The target is EIICBA-Mtl from Eubacteriales, a mannitol transport protein of the bacterial phosphotransferase system, and the sequence used here may be only one of its domains. The site combines a helical face with several neighbouring loops.

Target sequence: METIGLYTNQTLLLTGAEAKNEEEIIRLLAGKALEQGLIEPEFITAVLAREKEYPTGLPTAVPIAIPHIHDGCLKSFFSMAVLKEPVSFKCMGDPDETVDAPLVFLFGITDPSYQTAVLKKFSTIFQDEEVLQRLKDMTDPEELMHQMKELLDTYLVTE

The binder is a 64-residue miniprotein, which begins as follows: QEEEKKERKLKYIILLFKDFYIDFKEYMEKNGDDDDDEEPEEVGEEYKEVMEEKIEEVLKKMKQ

The two are predicted to dock like this:
């Protein structure tokens, strides 16, 4: 089910991650994707530039950030980090405000026309305080992978 | 108050979909001459419909 799913694997799902700022955590996540052949190097440049122009911080019940880009993406995927300490992101639609996000989701989208079902699924996750709190408290990458498999079901491509 | 916080959550979900829609729209405009451009308007309408459906779903849940 390649046209409606996002690829991920356990090594793209980080727990206990540390970063000083939004650029560092984006580079960490994108670096993992680059190592696995999911992106070209220009993805990293593009997503950092996009984050500055269109910040993705959201003050959801547990704050999150969702950096994303199409450029340089070779396979649609997501990566995420549960941060040891929250990282500040400027707010989507309100760049004079910031959130301290303990959860960061990096998305690479090869063709945005096929992402609506996955976005709908993730928006459900982002609205659920109990789910976000559970993700925020994750310390074991294997458990994180199992949780994301349960939440995303058929929208997740793992191999 | 609680109602105000629920409305802020909805605002950010709408912003989420609108943000991704910007990327989609720019992609379609850049690749309008692409081999998959036979239905660019219909793909854009489908995306908008899914976004609007999700917004309505969220509004419904917030009223419970």
């Amino acid at each position: 089910m390649e046209t409606i799913g996002l690829y991920t694997n356990q090594t793209l799902l980080l727990t206990g991650a540390e970063a000083k700022n939004e650029e560092e955590i984006i580079r960490l996540l994108a670096g993992k994707a680059l190592e696995q052949g999911l992106i070209e190097p220009e993805f990293i440049t593009a997503v950092l530039a996009r984050e500055k122009e269109y910040p993705t911080g959201l003050p959801t019940a547990v704050p999150i950030a969702i950096p994303h880009i199409h450029d340089g993406c070779l396979k649609s995927f997501f990566s995420m980090a549960v941060l040891k300490e929250p990282v500040s992101f400027k707010c989507m639609g309100d760049p004079d405000e910031t959130v301290d996000a303990p959860l960061v989701f990096l998305f690479g989208i090869t063709d945005p026309s096929y992402q609506t079902a996955v976005l709908k699924k993730f928006s459900t996750i982002f609205q659920d305080e109990e789910v976000l709190q559970r993700l925020k408290d994750m310390t074991d990458p294997e458990e994180l992978m199992h949780q994301m498999k349960e939440l995303l079901d058929t929208y997740l491509v793992t191999e | 108050q609680e109602e105000e916080k629920k409305e802020r959550k909805l605002k950010y979900i709408i912003l989420l979909f609108k943000d991704f829609y910007i990327d989609f729209k720019e992609y379609m405009e850049k690749n309008g001459d692409d081999d998959d451009d036979e239905e660019p308007e219909e793909v854009g309408e489908e995306y908008k419909e899914v976004m609007e459906e999700k917004i309505e779903e969220v509004l419904k849940k917030m009223k419970q």

Binder helix 1 lies across the target's M92, H68, L119 and S123, while helix 2 runs beside the target's T116 and K120. Below, changed residues always belong to the binder, and the partners they touch to the target. Every structure and every effect on binding is computed, and none is measured.

The first design makes the changes K11E/L15A/D19Q. K11 has no lasting contact, L15 rests against the target's M92, and D19 forms a salt bridge with R50, hydrogen-bonds to H68 and touches M92. Placed in the starting design, the changes shift predicted binding unfavorably. The variant cannot be positioned reliably on the target, so its contacts offer no explanation.

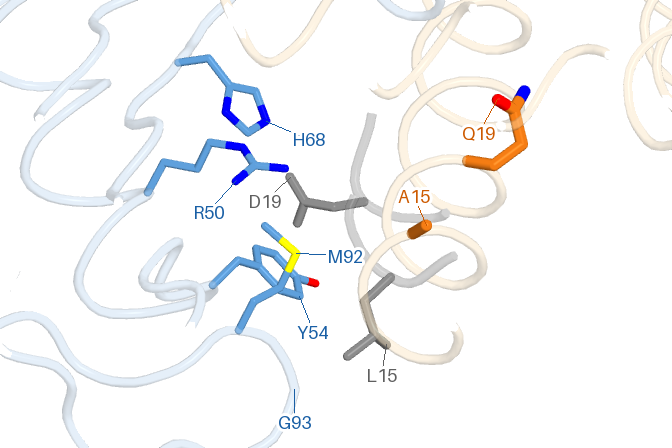
D19Q and L15A, laid onto the earlier design's pose near R50, H68 and M92, with old side chains gray, new ones orange and target residues blue. Here and below, any dashes link polar atoms that lie close in one sampled model; a bond that most other predictions lack is treated as absent in the text.

L16Q/D19N/Y27M also begins from the starting design, where L16 touches the target's S123 and F126, D19 pairs with R50, and Y27 lies against H70 and P112. The modelled complex appears less stable and has no dependable arrangement. A polar amide may be a poor neighbour for F126, although the lost charge and lost ring could also matter.

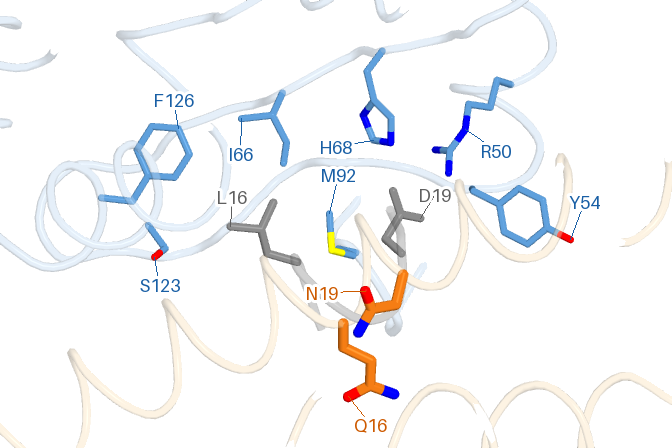
L16Q and D19N, laid onto the earlier design's pose near the target's R50, H68, S123 and F126.

L15A/I22L/K54Q alters the leucine beside the target's M92, an isoleucine without a regular partner, and a lysine that touches K120 and S123 and hydrogen-bonds to T124. The combination is a predicted gain for binding and is carried forward. A15 still reaches M92, L22 meets the target's Y54, and binder Q54 hydrogen-bonds to S123 and Q127. Removing a positive charge beside K120 plausibly helps, though no change is isolated. Binder K11 also gains a salt bridge with D94, hinting that K11E may have hurt the first design.

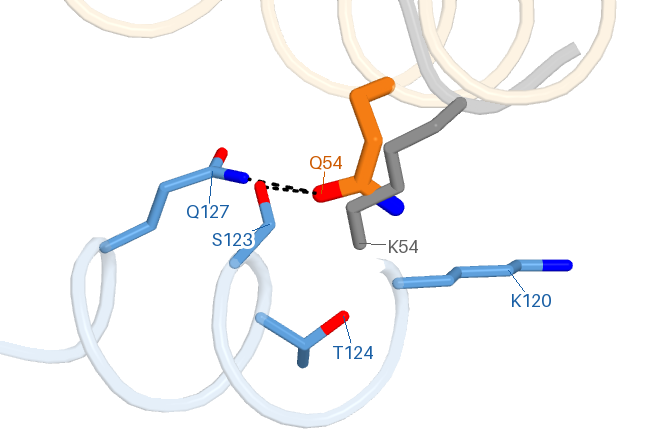
K54Q beside the target's K120, S123, T124 and Q127.

In K9T/D19Q/Y27W, the outgoing K9 only grazes the target's Q127, D19 engages R50 and H68, and Y27 covers H70, D111 and P112. The modelled association is about as strong as in the best design so far, which is retained. Q19 gives up the salt bridge but hydrogen-bonds to the backbone of P55, while binder E26 takes up R50. W27 keeps the tyrosine's partners and adds a hydrogen bond to the backbone of T110. Gains and losses may cancel.

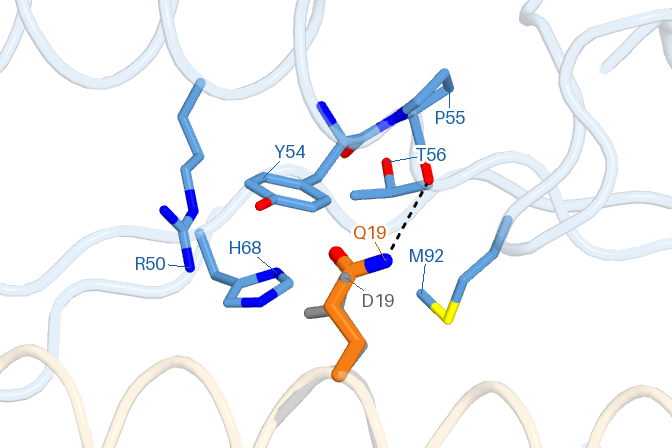
D19Q among the target's R50, P55, H68 and M92.

F17L/D19E/V50I changes the ring against the target's L119 and S123, the aspartate paired with R50, and the valine beside K120. The predicted interaction suffers severely, and no trustworthy complex emerges. Leucine may cover L119 less well than phenylalanine, or the longer acid may fit poorly beside H68.

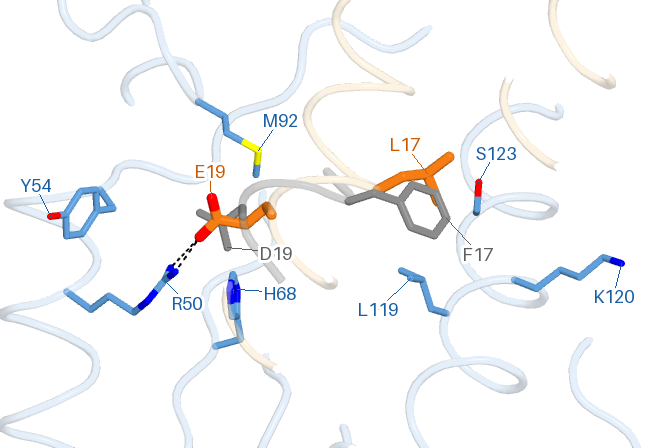
D19E and F17L near the target's R50, H68, L119 and S123.

K9R/F20Y/Q54A involves K9 at the fringe of the target's Q127, F20 against I66, H68 and L119, and Q54, which hydrogen-bonds to S123 and Q127. This variant is expected to bind far less tightly than the best design so far, and its placement is uncertain. Alanine cannot make the glutamine's hydrogen bonds, and tyrosine may push a hydroxyl into largely nonpolar surroundings.

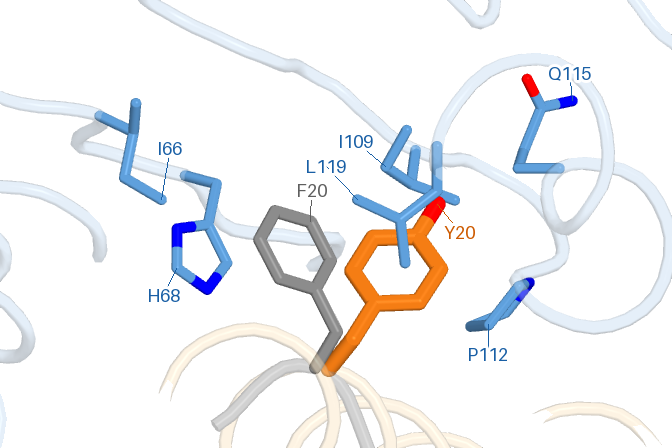
F20Y near the target's I66, H68 and L119.

Y12S/A15K/L16I replaces residues touching the target's P59, T60 and Q127 (Y12), M92 (A15), and L119 and S123 (L16). These changes shift predicted binding sharply for the worse, leaving no credible binding geometry. A charged lysine beside M92 and a β-branched isoleucine in the helix are both possible causes, as is the loss of the ring.

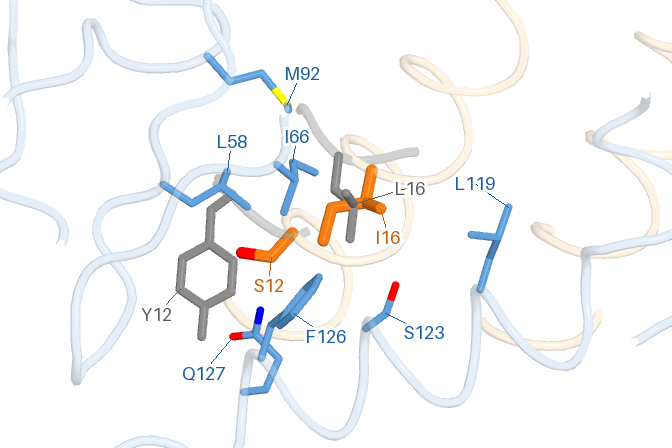
L16I and Y12S near the target's L58, L119, S123 and Q127.

In L10K/L16F/D19Q, L10 has no regular target partner, L16 touches L119 and S123, and D19 again holds R50 and H68. The modelled complex appears more stable and becomes the best design so far. F16 extends the leucine's contacts to I66 and F126, Q19 hydrogen-bonds to the backbone of P55, and K10 stays out of the interface. Since D19Q brought no gain in earlier combinations, fuller filling of the hydrophobic patch by F16 is the likeliest, though unproven, reason.

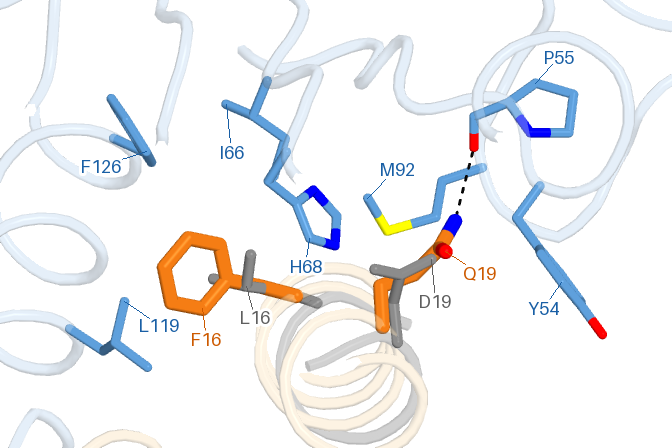
D19Q and L16F among the target's P55, I66, H68, L119 and F126.

Y12S/F20Y changes the tyrosine now lying on the target's L58 and P59, and the phenylalanine surrounded by H68, F107, I109 and L119. The pair is a large predicted loss for binding, with no well-defined complex. Burying a hydroxyl without a partner is costly, which could explain both setbacks involving F20Y, but Y12S has also appeared in a poor design.

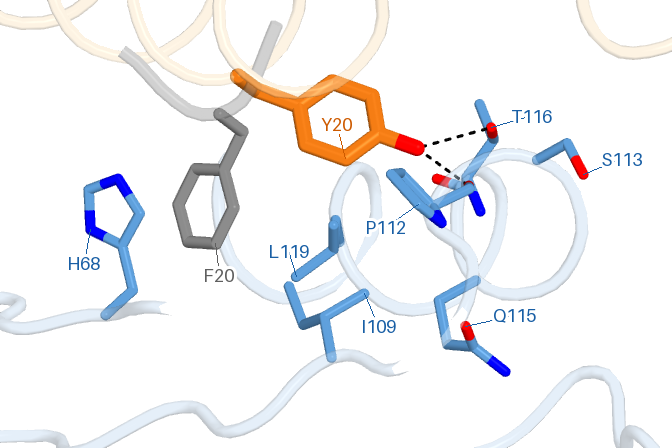
F20Y near the target's H68, I109, Q115 and L119.

Y12S/F17Y combines the same serine with a change to the ring that touches the target's L119, K120 and S123. The modelled association is far weaker than in the best design so far, and the binder finds no definite position. Position 17 may tolerate extra polarity poorly, although the serine's share remains unknown.

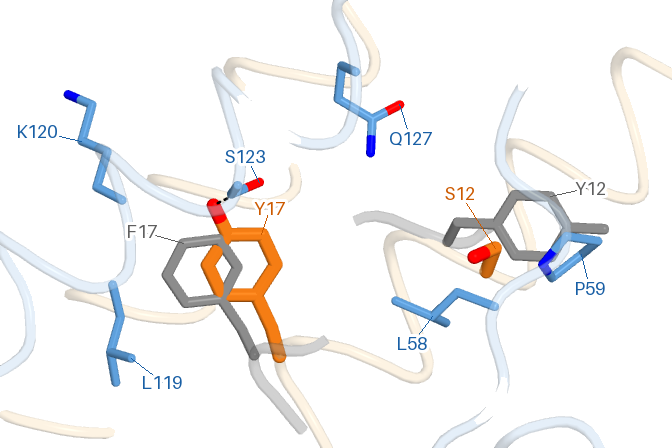
F17Y and Y12S near the target's L58, P59, L119 and S123.

Y12S/F17Y/V43M again alters the rings beside the target's P59 and L119, and adds a change to a loop valine that touches S113. The predicted interaction again suffers badly, without a reliable structure. The methionine does not appear to rescue the other two changes.

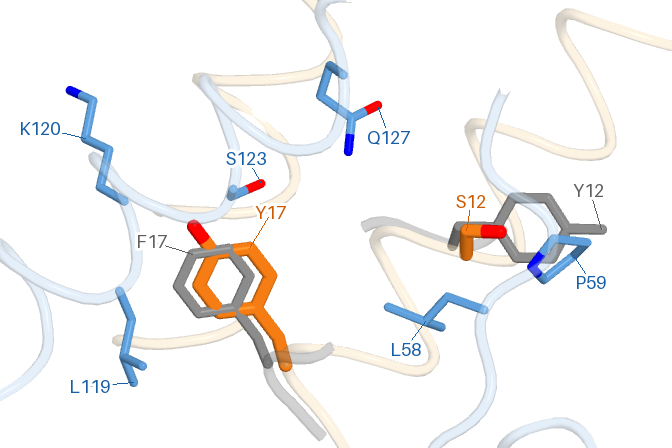
F17Y and Y12S beside the target's P59, L119, K120 and Q127.

F17Y/F20Y/V43M keeps Y12 and changes both phenylalanines flanking the target's L119, along with the valine at S113. The variant is expected to bind much less tightly, and its orientation is unresolved. A large loss can therefore occur without Y12S, which turns suspicion toward the added hydroxyls.

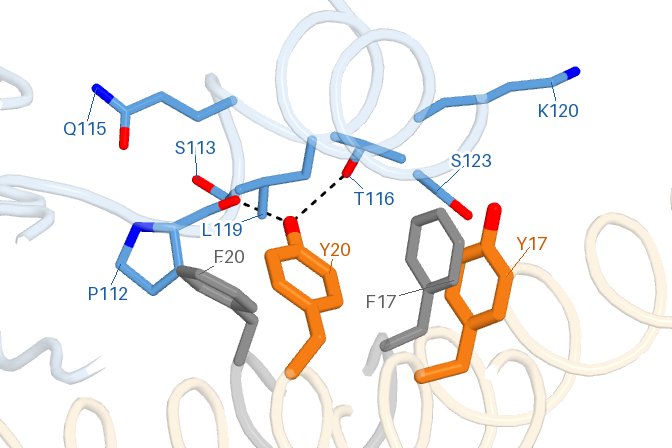
F20Y and F17Y near the target's Q115, T116, L119 and S123.

In Y12S/D23G/Y27W, the outgoing Y12 touches the target's L58 and P59, D23 touches R50 and I69 and hydrogen-bonds to H70, and Y27 rests on H70 and P112. The changes shift predicted binding favorably and are carried forward. S12 hydrogen-bonds to Q127, G23 only brushes R50 and H70, and W27 spreads over H70, D111 and P112 while bonding to the backbone of T110. Y27W brought no net gain earlier, so the glycine may give the larger ring room to settle. Serine at position 12 is evidently acceptable here, suggesting that its earlier companions caused those losses.

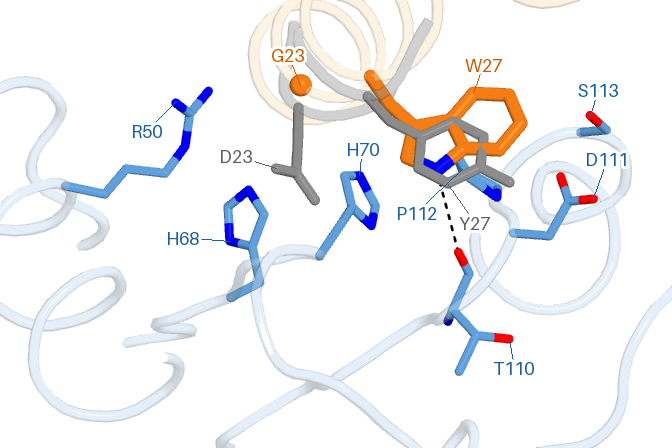
Y27W and D23G near the target's R50, H70, T110 and P112.

F24M/V50Q/Q54N changes the ring on the target's P112 and S113, the valine against K120, and the glutamine that touches S123 and hydrogen-bonds to T124. The modelled complex appears far less stable and cannot be defined with confidence. Methionine lacks a flat face for the proline, glutamine makes a nonpolar contact polar, and asparagine may fall short of T124; any of these could contribute.

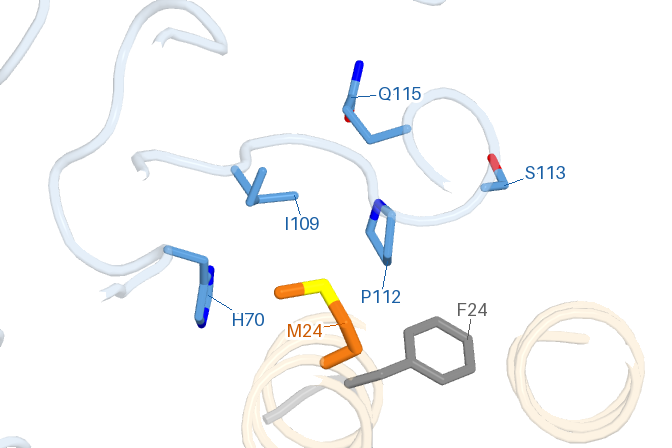
F24M near the target's H70, P112 and S113.

K9N/E53D/E57Y replaces a lysine now hydrogen-bonded to the backbone of the target's Q127, and the glutamates that form salt bridges with K120. The combination is a large predicted loss for binding, and yields no convincing complex. Shortening one acid and removing the other probably weakens the hold on K120, though K9N may also cost its hydrogen bond.

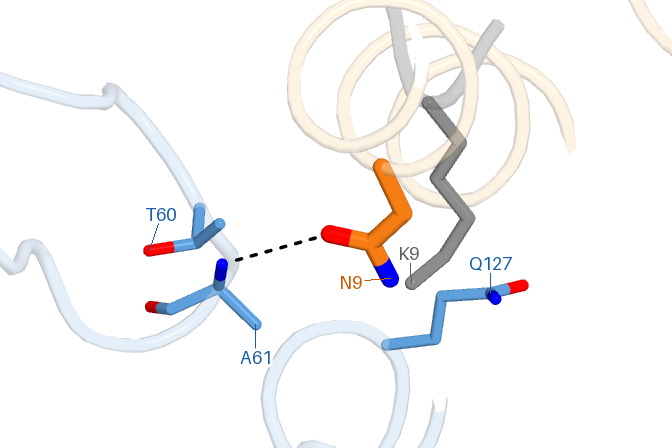
K9N near the target's T60, A61 and Q127.

F24Y/V43M alters the ring on the target's P112 and S113, and a valine that by now has no lasting contact. The modelled association is stronger than in the best design so far, and both changes are kept. Y24 has the same partners as the phenylalanine, M43 has none, and binder Q54 newly touches K120. These contacts do not clearly explain the gain, but a hydroxyl seems acceptable beside this more polar loop.

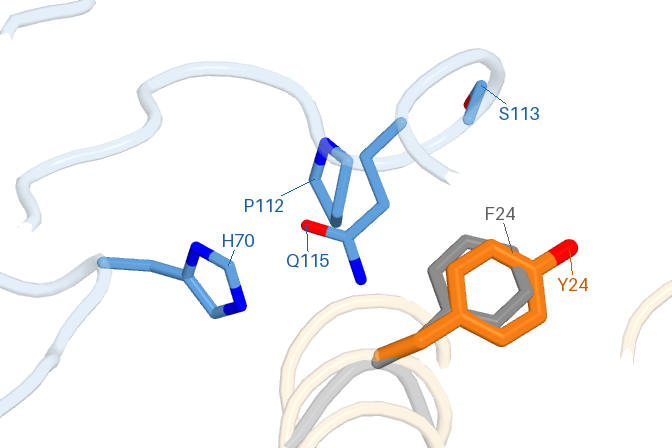
F24Y beside the target's H70, P112, S113 and Q115.

F17Y/F20Y/E49D changes F17, against the target's L119 and S123, F20, against H68 and L119, and a glutamate with no regular partner. The predicted interaction suffers greatly, with no secure placement of the binder. Since E49 lies outside the interface, the tyrosines are the more likely cause.

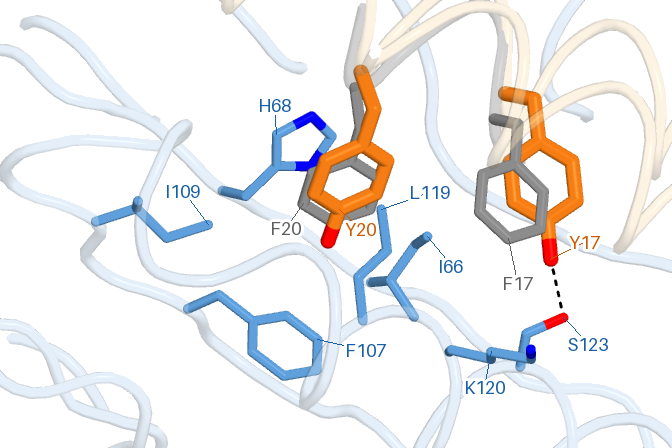
F20Y and F17Y near the target's I66, H68, F107 and L119.

F17Y/F20Y/E39F changes the same rings around the target's L119, together with a loop glutamate that makes no consistent contact. This variant is expected to bind far less tightly, again without a reliable arrangement. The loss recurs whichever third change accompanies the pair, which implicates the tyrosines without distinguishing between them.

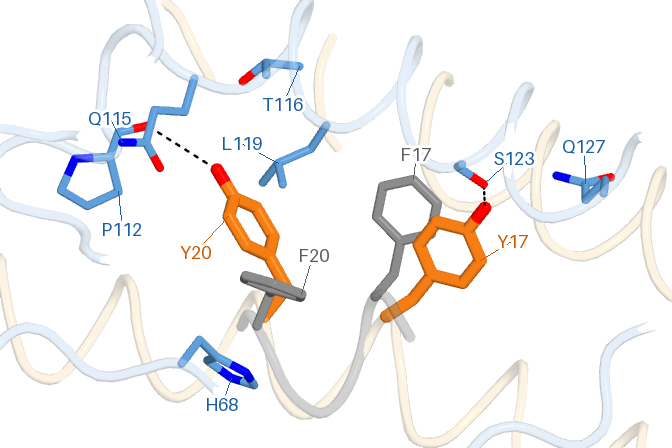
F20Y and F17Y near the target's H68, Q115, L119 and S123.

The best design overall is the one that adds F24Y/V43M. Relative to the start it carries L10K/Y12S/L15A/L16F/D19Q/I22L/D23G/F24Y/Y27W/V43M/K54Q, its predicted binding is far better, and its interface is modelled with confidence.

Final sequence: QEEEKKERKKKSIIAFFKQFYLGYKEWMEKNGDDDDDEEPEEMGEEYKEVMEEQIEEVLKKMKQ

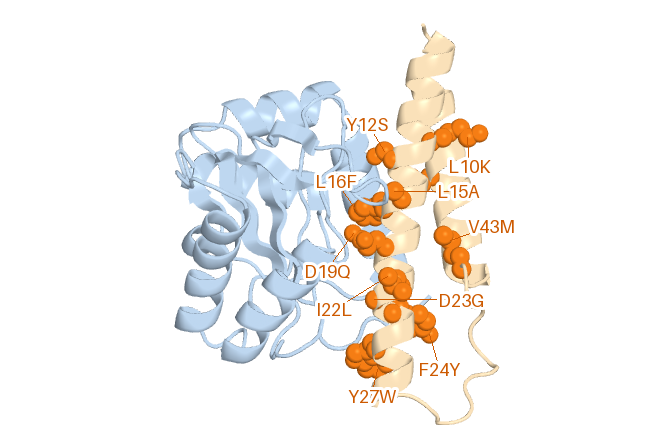
The whole final complex, with the target pale blue, the binder pale orange and side chains that differ from the start as orange spheres.

For this target, the predictions favor a nonpolar aromatic core on binder helix 1, with phenylalanines at positions 16, 17 and 20 surrounding the target's L119 and reaching I66, H68, S123 and F126. Further along, they favor rings at binder positions 24 and 27 over the target's P112, with tryptophan at 27 also bonding to the backbone of T110. Small residues suffice at binder positions 12, 15 and 23, while a leucine at 22 and a neutral glutamine at 19 meet the target's Y54. On helix 2, the favored arrangement places binder V50, E53 and E57 around the target's K120, with glutamine at 54 bonding to T124.

The predictions argue most consistently against tyrosine at binder position 17 or 20, since every design containing either fares far worse. More tentatively, they disfavor glutamine or isoleucine at 16, lysine at 15, loss of the ring at 17, 24 or 27, shortening of Q54, and disturbance of the acids facing the target's K120. Because every change was made alongside others, these preferences remain inferences from combinations.